Mutating a minibinder against a DUF3783 domain-containing protein

The target is a DUF3783 domain-containing protein, modelled with this sequence: MSFESIKNTDAHSTHPRICVVLSAFSPAELKQLKNVARLTGIGEQIIIDGSYNATKVLDLLENPSLTPVKTENISTQKAILFNNVPANRMNAFIESIKKCRIPRPLIAVVTETSIHWTIEELISNLAAERIALKNNQTTLH

The starting binder is: MTPEELKALFNFAAQLESLRELNRILEREMRKLGVSEEEIREKKKIIAKRRKEYIKKWDKESEEKENQ

Modelled complex:
């Protein structure tokens, strides 16, 4: 980062690519999800499946056309992963897909921590967090 | 991050599975804006409560579509 391009915004973007990663959706779901992404201002959609389980998130973001790292386990959960997308666009996207009443996928943003994980590590972490939150009773007050 | 951007991220946080990571980011940004530790704790409780309600509603509505 040079001093000539210093910005006062605190960007927590771990990679400059503005995109949504759509993992393990069916062809019919992908057609709908890609349309919603474009309509809500998210112009790049990166499509993956379980063959990307061993691929690092950073490597995918650097080159979305990469050949996935071979893995013996192709199964994975449906996930929506946002990178460097403004929160208002993410919210509009999610509200639009919620109106389609599909079963709720895993939904996350890529962070400075998770960008260094493989897709499998990221998705497993999200699935574990979903289970942990579901099992924990949140006592208000 | 601007206060408007932080508010948008806060309102979105309940929809995310990466809540622990997002909570860390929200705390950091709230501290930069001078928000007290007590208020930060209260806002995190609000996110957790909203998340539970949001998830229940989404799952119920998707099940209703399946059963039509």
């Amino acid at each position: 980062m040079s001093f000539e391009s210093i910005k006062n915004t605190d960007a927590h973007s771990t990679h400059p690519r503005i995109c949504v990663v759509l993992s393990a959706f069916s062809p019919a779901e992908l057609k709908q999800l890609k349309n919603v992404a474009r309509l809500t201002g998210i112009g790049e959609q990166i499509i993956i499946d379980g063959s990307y389980n061993a691929t690092k998130v950073l490597d995918l973001l650097e080159n979305p056309s990469l050949t996935p790292v071979k893995t013996e386990n192709i199964s994975t959960q449906k996930a929506i992963l946002f990178n460097n997308v403004p929160a208002n666009r993410m919210n509009a996207f999610i509200e639009s897909i919620k109106k389609c009443r599909i079963p709720r996928p895993l939904i996350a943003v890529v962070t400075e921590t998770s960008i260094h994980w493989t897709i499998e590590e990221l998705i497993s972490n999200l699935a574990a967090e979903r289970i942990a939150l579901k099992n924990n009773q949140t006592t208000l007050h | 991050m601007t206060p408007e951007e932080l508010k948008a991220l806060f309102n979105f946080a309940a929809q995310l599975e990466s809540l622990r990571e997002l909570n860390r980011i929200l705390e950091r940004e709230m501290r930069k804006l001078g928000v007290s530790e007590e208020e930060i704790r209260e806002k995190k409780k609000i996110i957790a409560k909203r998340r539970k309600e949001y998830i229940k509603k989404w799952d119920k509505e998707s099940e209703e579509k399946e059963n039509q």

All structures and binding outcomes here are computed predictions, untested by experiment.

1. The first mutation is A to N at position 8, in helix 1, where alanine grazes target A87. The predicted annotation is affinity-neutral. Asparagine makes the same marginal contact, which may be why little changes. The starting design remains the parent, the best design so far and the basis for the next trial.

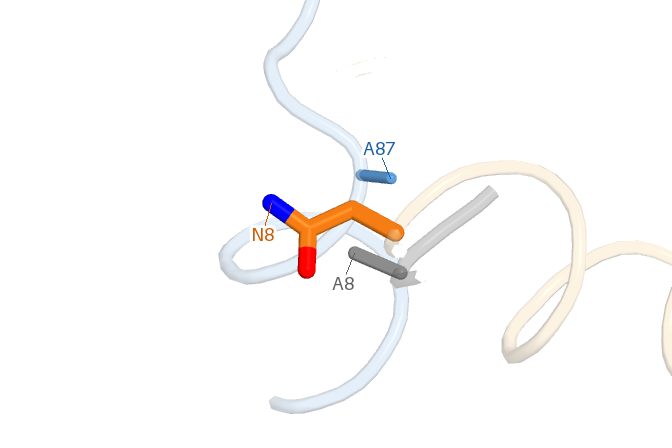
A to N at position 8 beside target A87, with the old side chain gray, the new one orange and the target blue. Dashes in these pictures mark polar contacts in a single prediction; the text counts only contacts that most of the models share.

2. This trial combines A to N at position 8, L to I at 9 and S to W at 62. Binder A8 grazes target A87, L9 rests against it, and S62 skims the target's R101–P103 loop. This variant is predicted to bind about as tightly as the parent, which stays. W62 settles against the loop and binder N8 against A87, while I9 draws back, so gains and losses may cancel.

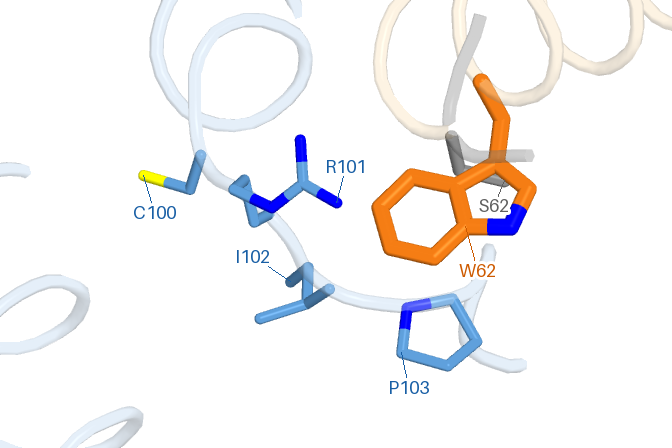
S to W at position 62, with target C100, R101, I102 and P103.

3. Next is E to M at position 17, in the loop between helices 1 and 2. The glutamate forms salt bridges with target R104 and R130, touches L106 and L126, and shares a backbone hydrogen bond with I107. My read of the prediction is a probable gain in affinity, and this becomes the parent. Methionine only brushes I107, so its own contacts do not explain the gain. New hydrogen bonds from the backbone of binder A8 and F12 to target N91 may contribute.

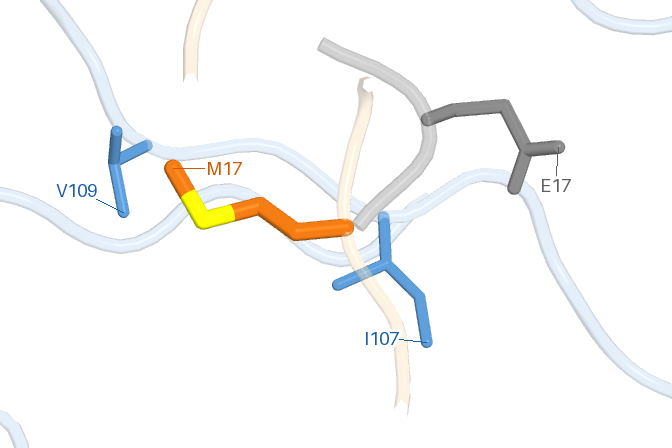
E to M at position 17 near target I107 and V109, with the old binder laid onto the new pose.

4. The mutations are Q to K at position 15 and S to F at 62. In the parent, Q15 hydrogen-bonds to target E95 and S62 skims the R101–P103 loop. The predicted direction of binding is upward, and both are kept. K15 forms a salt bridge with target E95, hydrogen-bonds to N91 and touches I94, while F62 lies against the loop. Charge pairing and a covered aromatic ring could each help, and this trial cannot separate them.

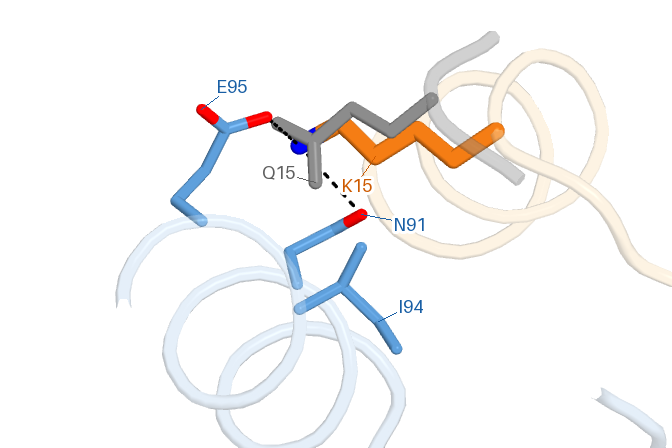
Q to K at position 15, with target N91, I94 and E95.

5. This trial makes M to E at position 17, R to K at 31 and A to L at 48. M17 now touches target A108 and V109, and the other two have no steady contact. Predicted binding is stronger, and all three carry forward. The pose shifts, E17 recovers its salt bridges and backbone bond, L48 grazes target L133, and K31 stays unengaged. Since removing E17 scored as a gain earlier, its value may depend on the surrounding sequence and pose.

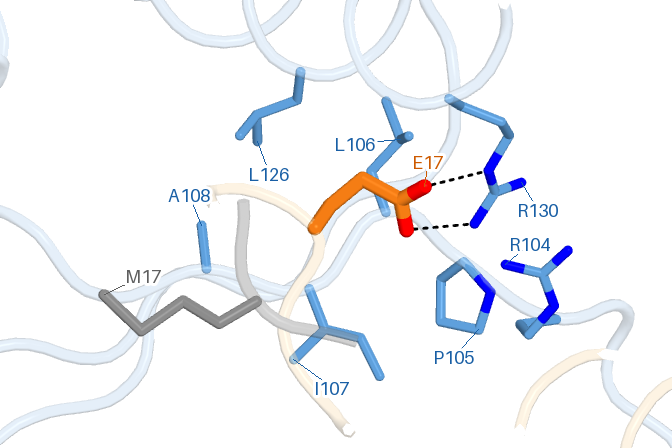
M to E at position 17, with target R104, L106, I107, L126 and R130.

6. The mutations are L to F at position 9, which now lacks a steady contact, and L to A at 22, which brushes target V109. The binder ends up binding better in the model and becomes the parent. F9 only just reaches target A87, and A22 has no steady partner. The benefit may be indirect, as binder F12 now meets target F82, and K15 nestles against I94 and E95.

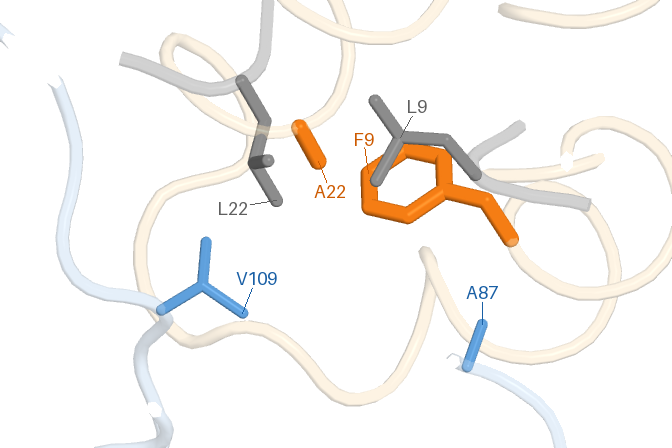
L to F at position 9 and L to A at 22, with target A87 and V109.

7. Next come E to W at position 17 and K to D at 65. E17 pairs with target R130, while K65 touches target R101 and hydrogen-bonds to the K99 backbone. The predicted annotation is strongly affinity-reducing, so the parent stays. W17 keeps the backbone bond to target I107 but cannot form the salt bridge, and D65 loses its position's hydrogen bond. Either loss, or tryptophan's bulk, could be responsible.

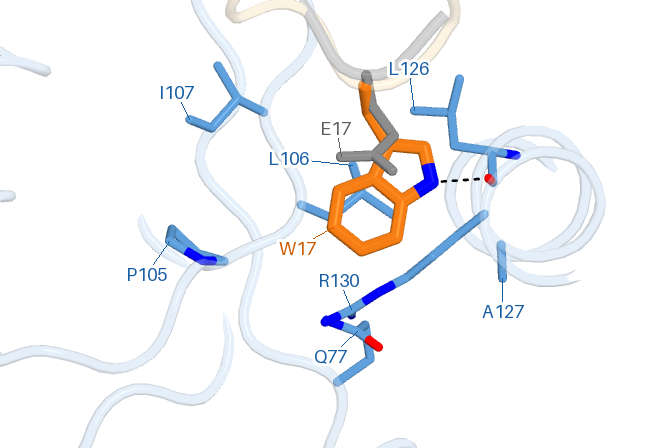
E to W at position 17, with target P105, L106, I107, L126 and R130.

8. The mutation is K to R at position 32, a helix 2 site without steady target contact. The variant is expected to bind about as tightly as the parent and is not kept. Arginine preserves the charge and only grazes target N8, presumably too little to matter.

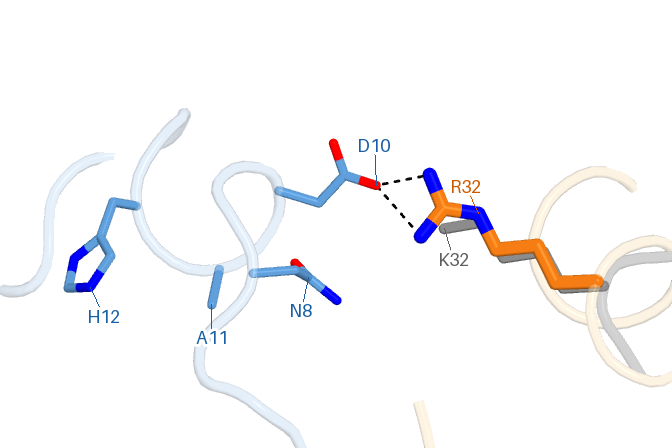
K to R at position 32, with target N8, D10, A11 and H12.

9. This trial makes M to H at position 1, K to I at 15, E to D at 17 and K to M at 32. K15 bonds to target N91 and E95, E17 pairs with R130, and the others lack steady partners. I read the prediction as a probable loss in affinity, and the parent stays. D17 keeps the R130 salt bridge, H1 brushes target T9, and M32 remains free. I15 touches only target I94, making its lost polar bonds a plausible cause, though not an isolated one.

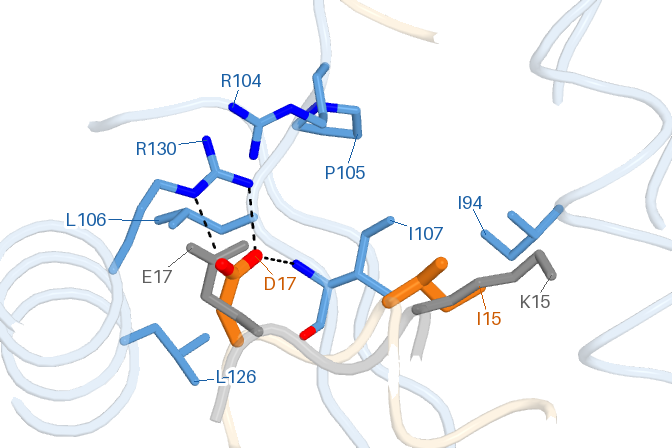
E to D at position 17 and K to I at 15, with target I94, R104, I107 and R130.

10. The mutations are F to M at position 12 and K to T at 32. F12 sits against target F82, M90 and N91, while K32 is unengaged. Predicted binding heads sharply downward, and neither is kept. M12 still touches M90 and N91 but exchanges F82 for A87, and T32 finds no partner. The flat, rigid phenyl ring probably fills this patch better than a flexible chain.

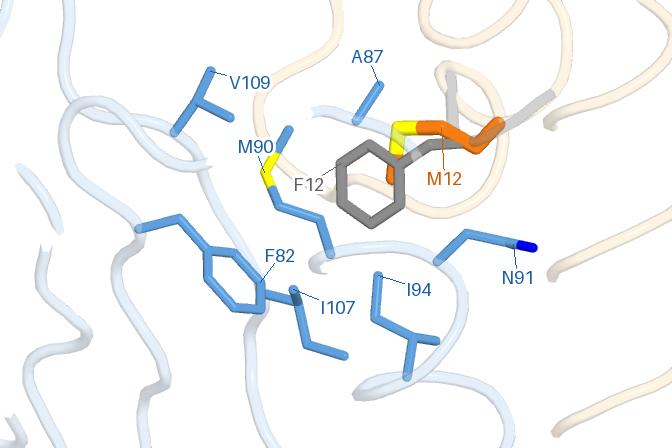
F to M at position 12, with target F82, A87, M90 and N91.

11. This trial makes F to V at position 9, F to W at 12, L to Y at 16 and F to Y at 62. On the target, F9 grazes A87, F12 meets F82, M90 and N91, L16 touches I107 and A108, and F62 covers R101–P103. Computed binding is much weaker, so the parent stays. W12 now meets target M90 and V109, while Y16 hydrogen-bonds to N91 and touches I94 and I107. Contacts at 9 and 62 are unchanged, suggesting that the larger side chains at 12 and 16 fit this mostly nonpolar surface poorly.

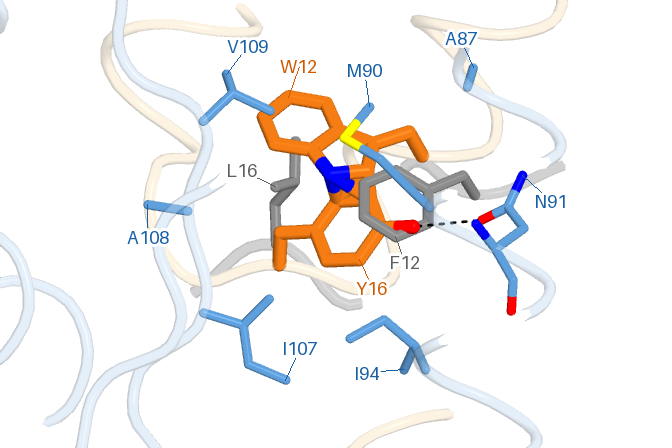
F to W at position 12 and L to Y at 16, with target M90, N91, I94, I107 and V109.

12. The mutations are S to G at position 18, I to L at 47 and I to F at 55. S18 hydrogen-bonds to target E129, I47 has no steady partner, and I55 leans on target R104. The binder ends up binding worse in the model, and the set is dropped. G18 bonds to E129 through its backbone, L47 stays free, and F55 adds target L133. Glycine may loosen the loop, and binder R20 loses a salt bridge to E129, but no single cause is established.

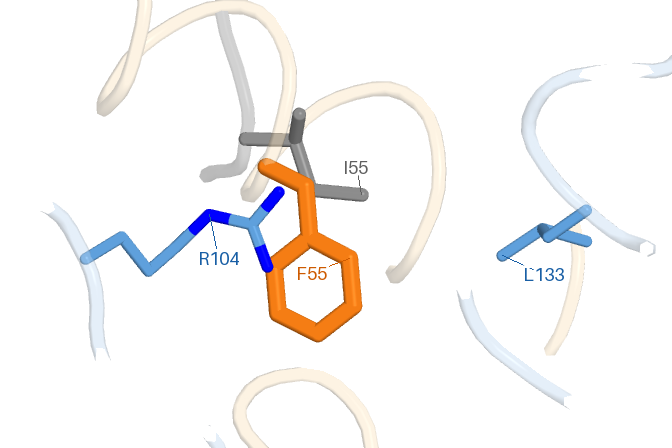
I to F at position 55, with target R104 and L133.

13. This trial makes A to P at position 14, E to L at 21, R to E at 24 and I to F at 55. A14 lacks steady contact, E21 brushes target T111, R24 pairs with E112, and I55 touches R104. The predicted annotation is affinity-enhancing, and all four carry forward. L21 lies against target T111, T113, S114 and W117. E24 hydrogen-bonds to both threonines and the backbone of E112 and T113, despite E112's like charge. F55 again adds L133, and P14 stays unengaged. The fuller grip of helix 2 is a likely contributor, though the credit belongs to the set.

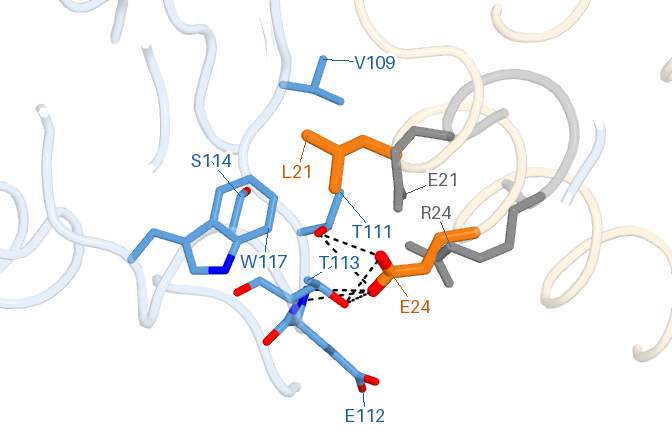
R to E at position 24 and E to L at 21, with target T111, E112, T113, S114 and W117.

14. The mutations are L to V at position 48, currently without steady contact, and R to M at 51, which touches target L133. This variant is predicted to bind about as tightly as the parent, which stays. V48 reaches target L140, and M51 keeps L133, suggesting that this contact needs no positive charge.

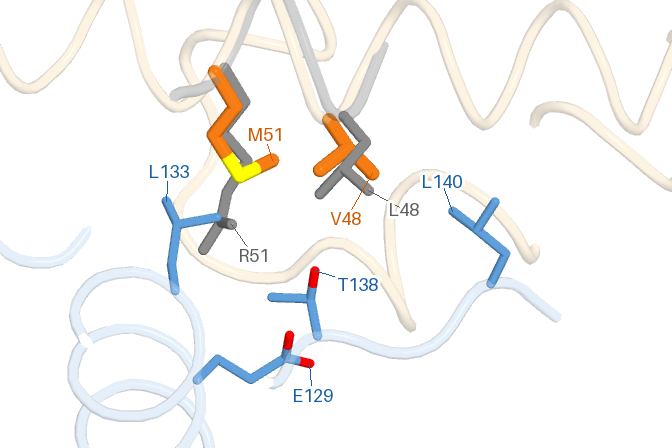
R to M at position 51 and L to V at 48, with target E129, L133, T138 and L140.

15. The mutation is K to E at position 15, where lysine bonds to target N91 and E95. My read of the prediction is a probable large loss in affinity, and lysine stays. E15 touches target I94 and pairs with K98, but loses both earlier bonds and puts negative charge beside E95. As a lone mutation, it supports the inference that position 15 should complement E95.

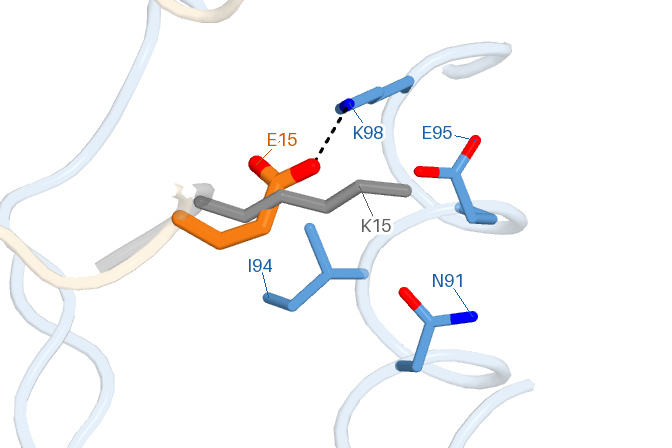
K to E at position 15, with target N91, I94, E95 and K98.

16. Next come E to H at position 24 and D to Q at 59. E24 hydrogen-bonds along target T111–T113, and D59 forms a salt bridge with target R104. The predicted direction of binding is downward, so neither is kept. Neither replacement holds a steady contact, and the loss of either carboxylate could explain the decline.

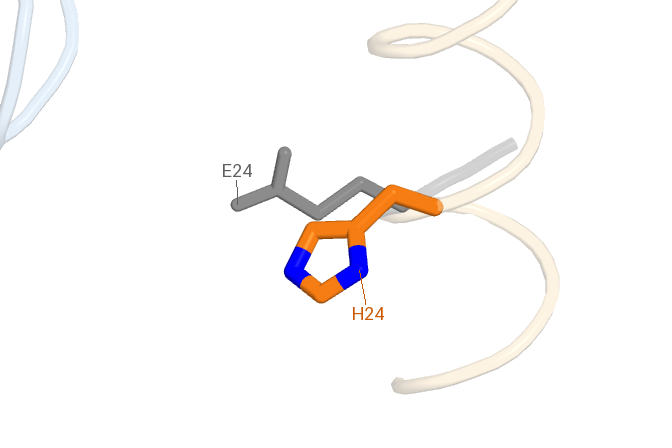
E to H at position 24, with the old binder laid onto the new pose and no target residue near enough to draw.

17. This trial makes K to G at position 15, E to L at 24, L to A at 48 and F to K at 55. K15 bonds to target N91 and E95, E24 bonds along T111–T113, L48 is free, and F55 touches R104 and L133. Modelled binding is much weaker, and the parent stays. G15 merely grazes target I107, L24 and A48 lack steady partners, and K55 brings positive charge against R104. Lost polar bonds and charge repulsion probably add up.

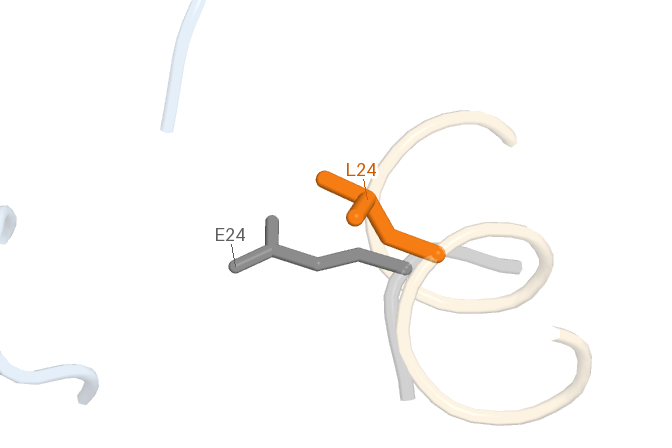
E to L at position 24, with the old binder laid onto the new pose and no target residue within drawing range.

The best design comes from trial 13, building on trials 3 to 6, with position 17 back at its original glutamate. It is predicted to bind far better than the start, with a confidently modelled interface.

Its sequence is: MTPEELKAFFNFAPKLESLRLANEILEREMKKLGVSEEEIREKKKIILKRRKEYFKKWDKEFEEKENQ

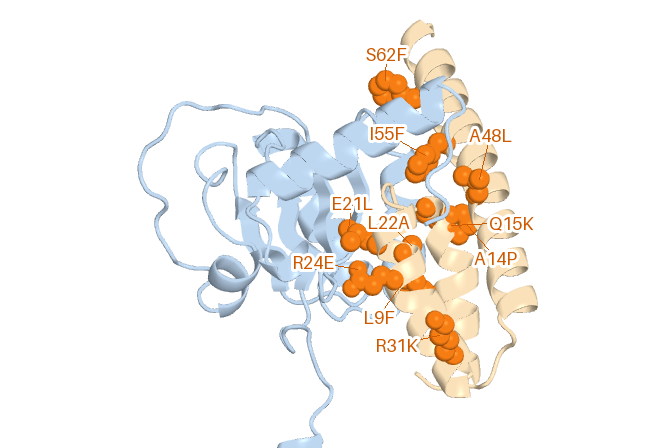
The final complex, with the target pale blue, the binder pale orange and side chains that differ from the start as orange spheres.

The predictions favor a closely fitted hydrophobic core, with binder F9, F12 and L16 covering target A87, M90, I94 and I107–V109. In helix 3, they favor aromatic rings: F55 against target R104 and L133, F62 on the R101–P103 loop, and W58, never varied here, among I94, I97, P105 and I107. A nonpolar L21 suits the patch beside target W117.

Around that core, they favor matched polar groups, most clearly a positive K15 facing target E95. Binder E24 accepts hydrogen bonds from target T111–T113, D59 pairs with R104, and S18 bonds to E129. E17 pairs with target R104 and R130, although methionine is preferred there in one background. The predictions argue against negative charge at 15 and, less certainly because the mutations came in groups, against replacing F12, enlarging 16 or 17, removing the polar side chains at 15, 18, 24 or 59, and placing lysine at 55 beside target R104.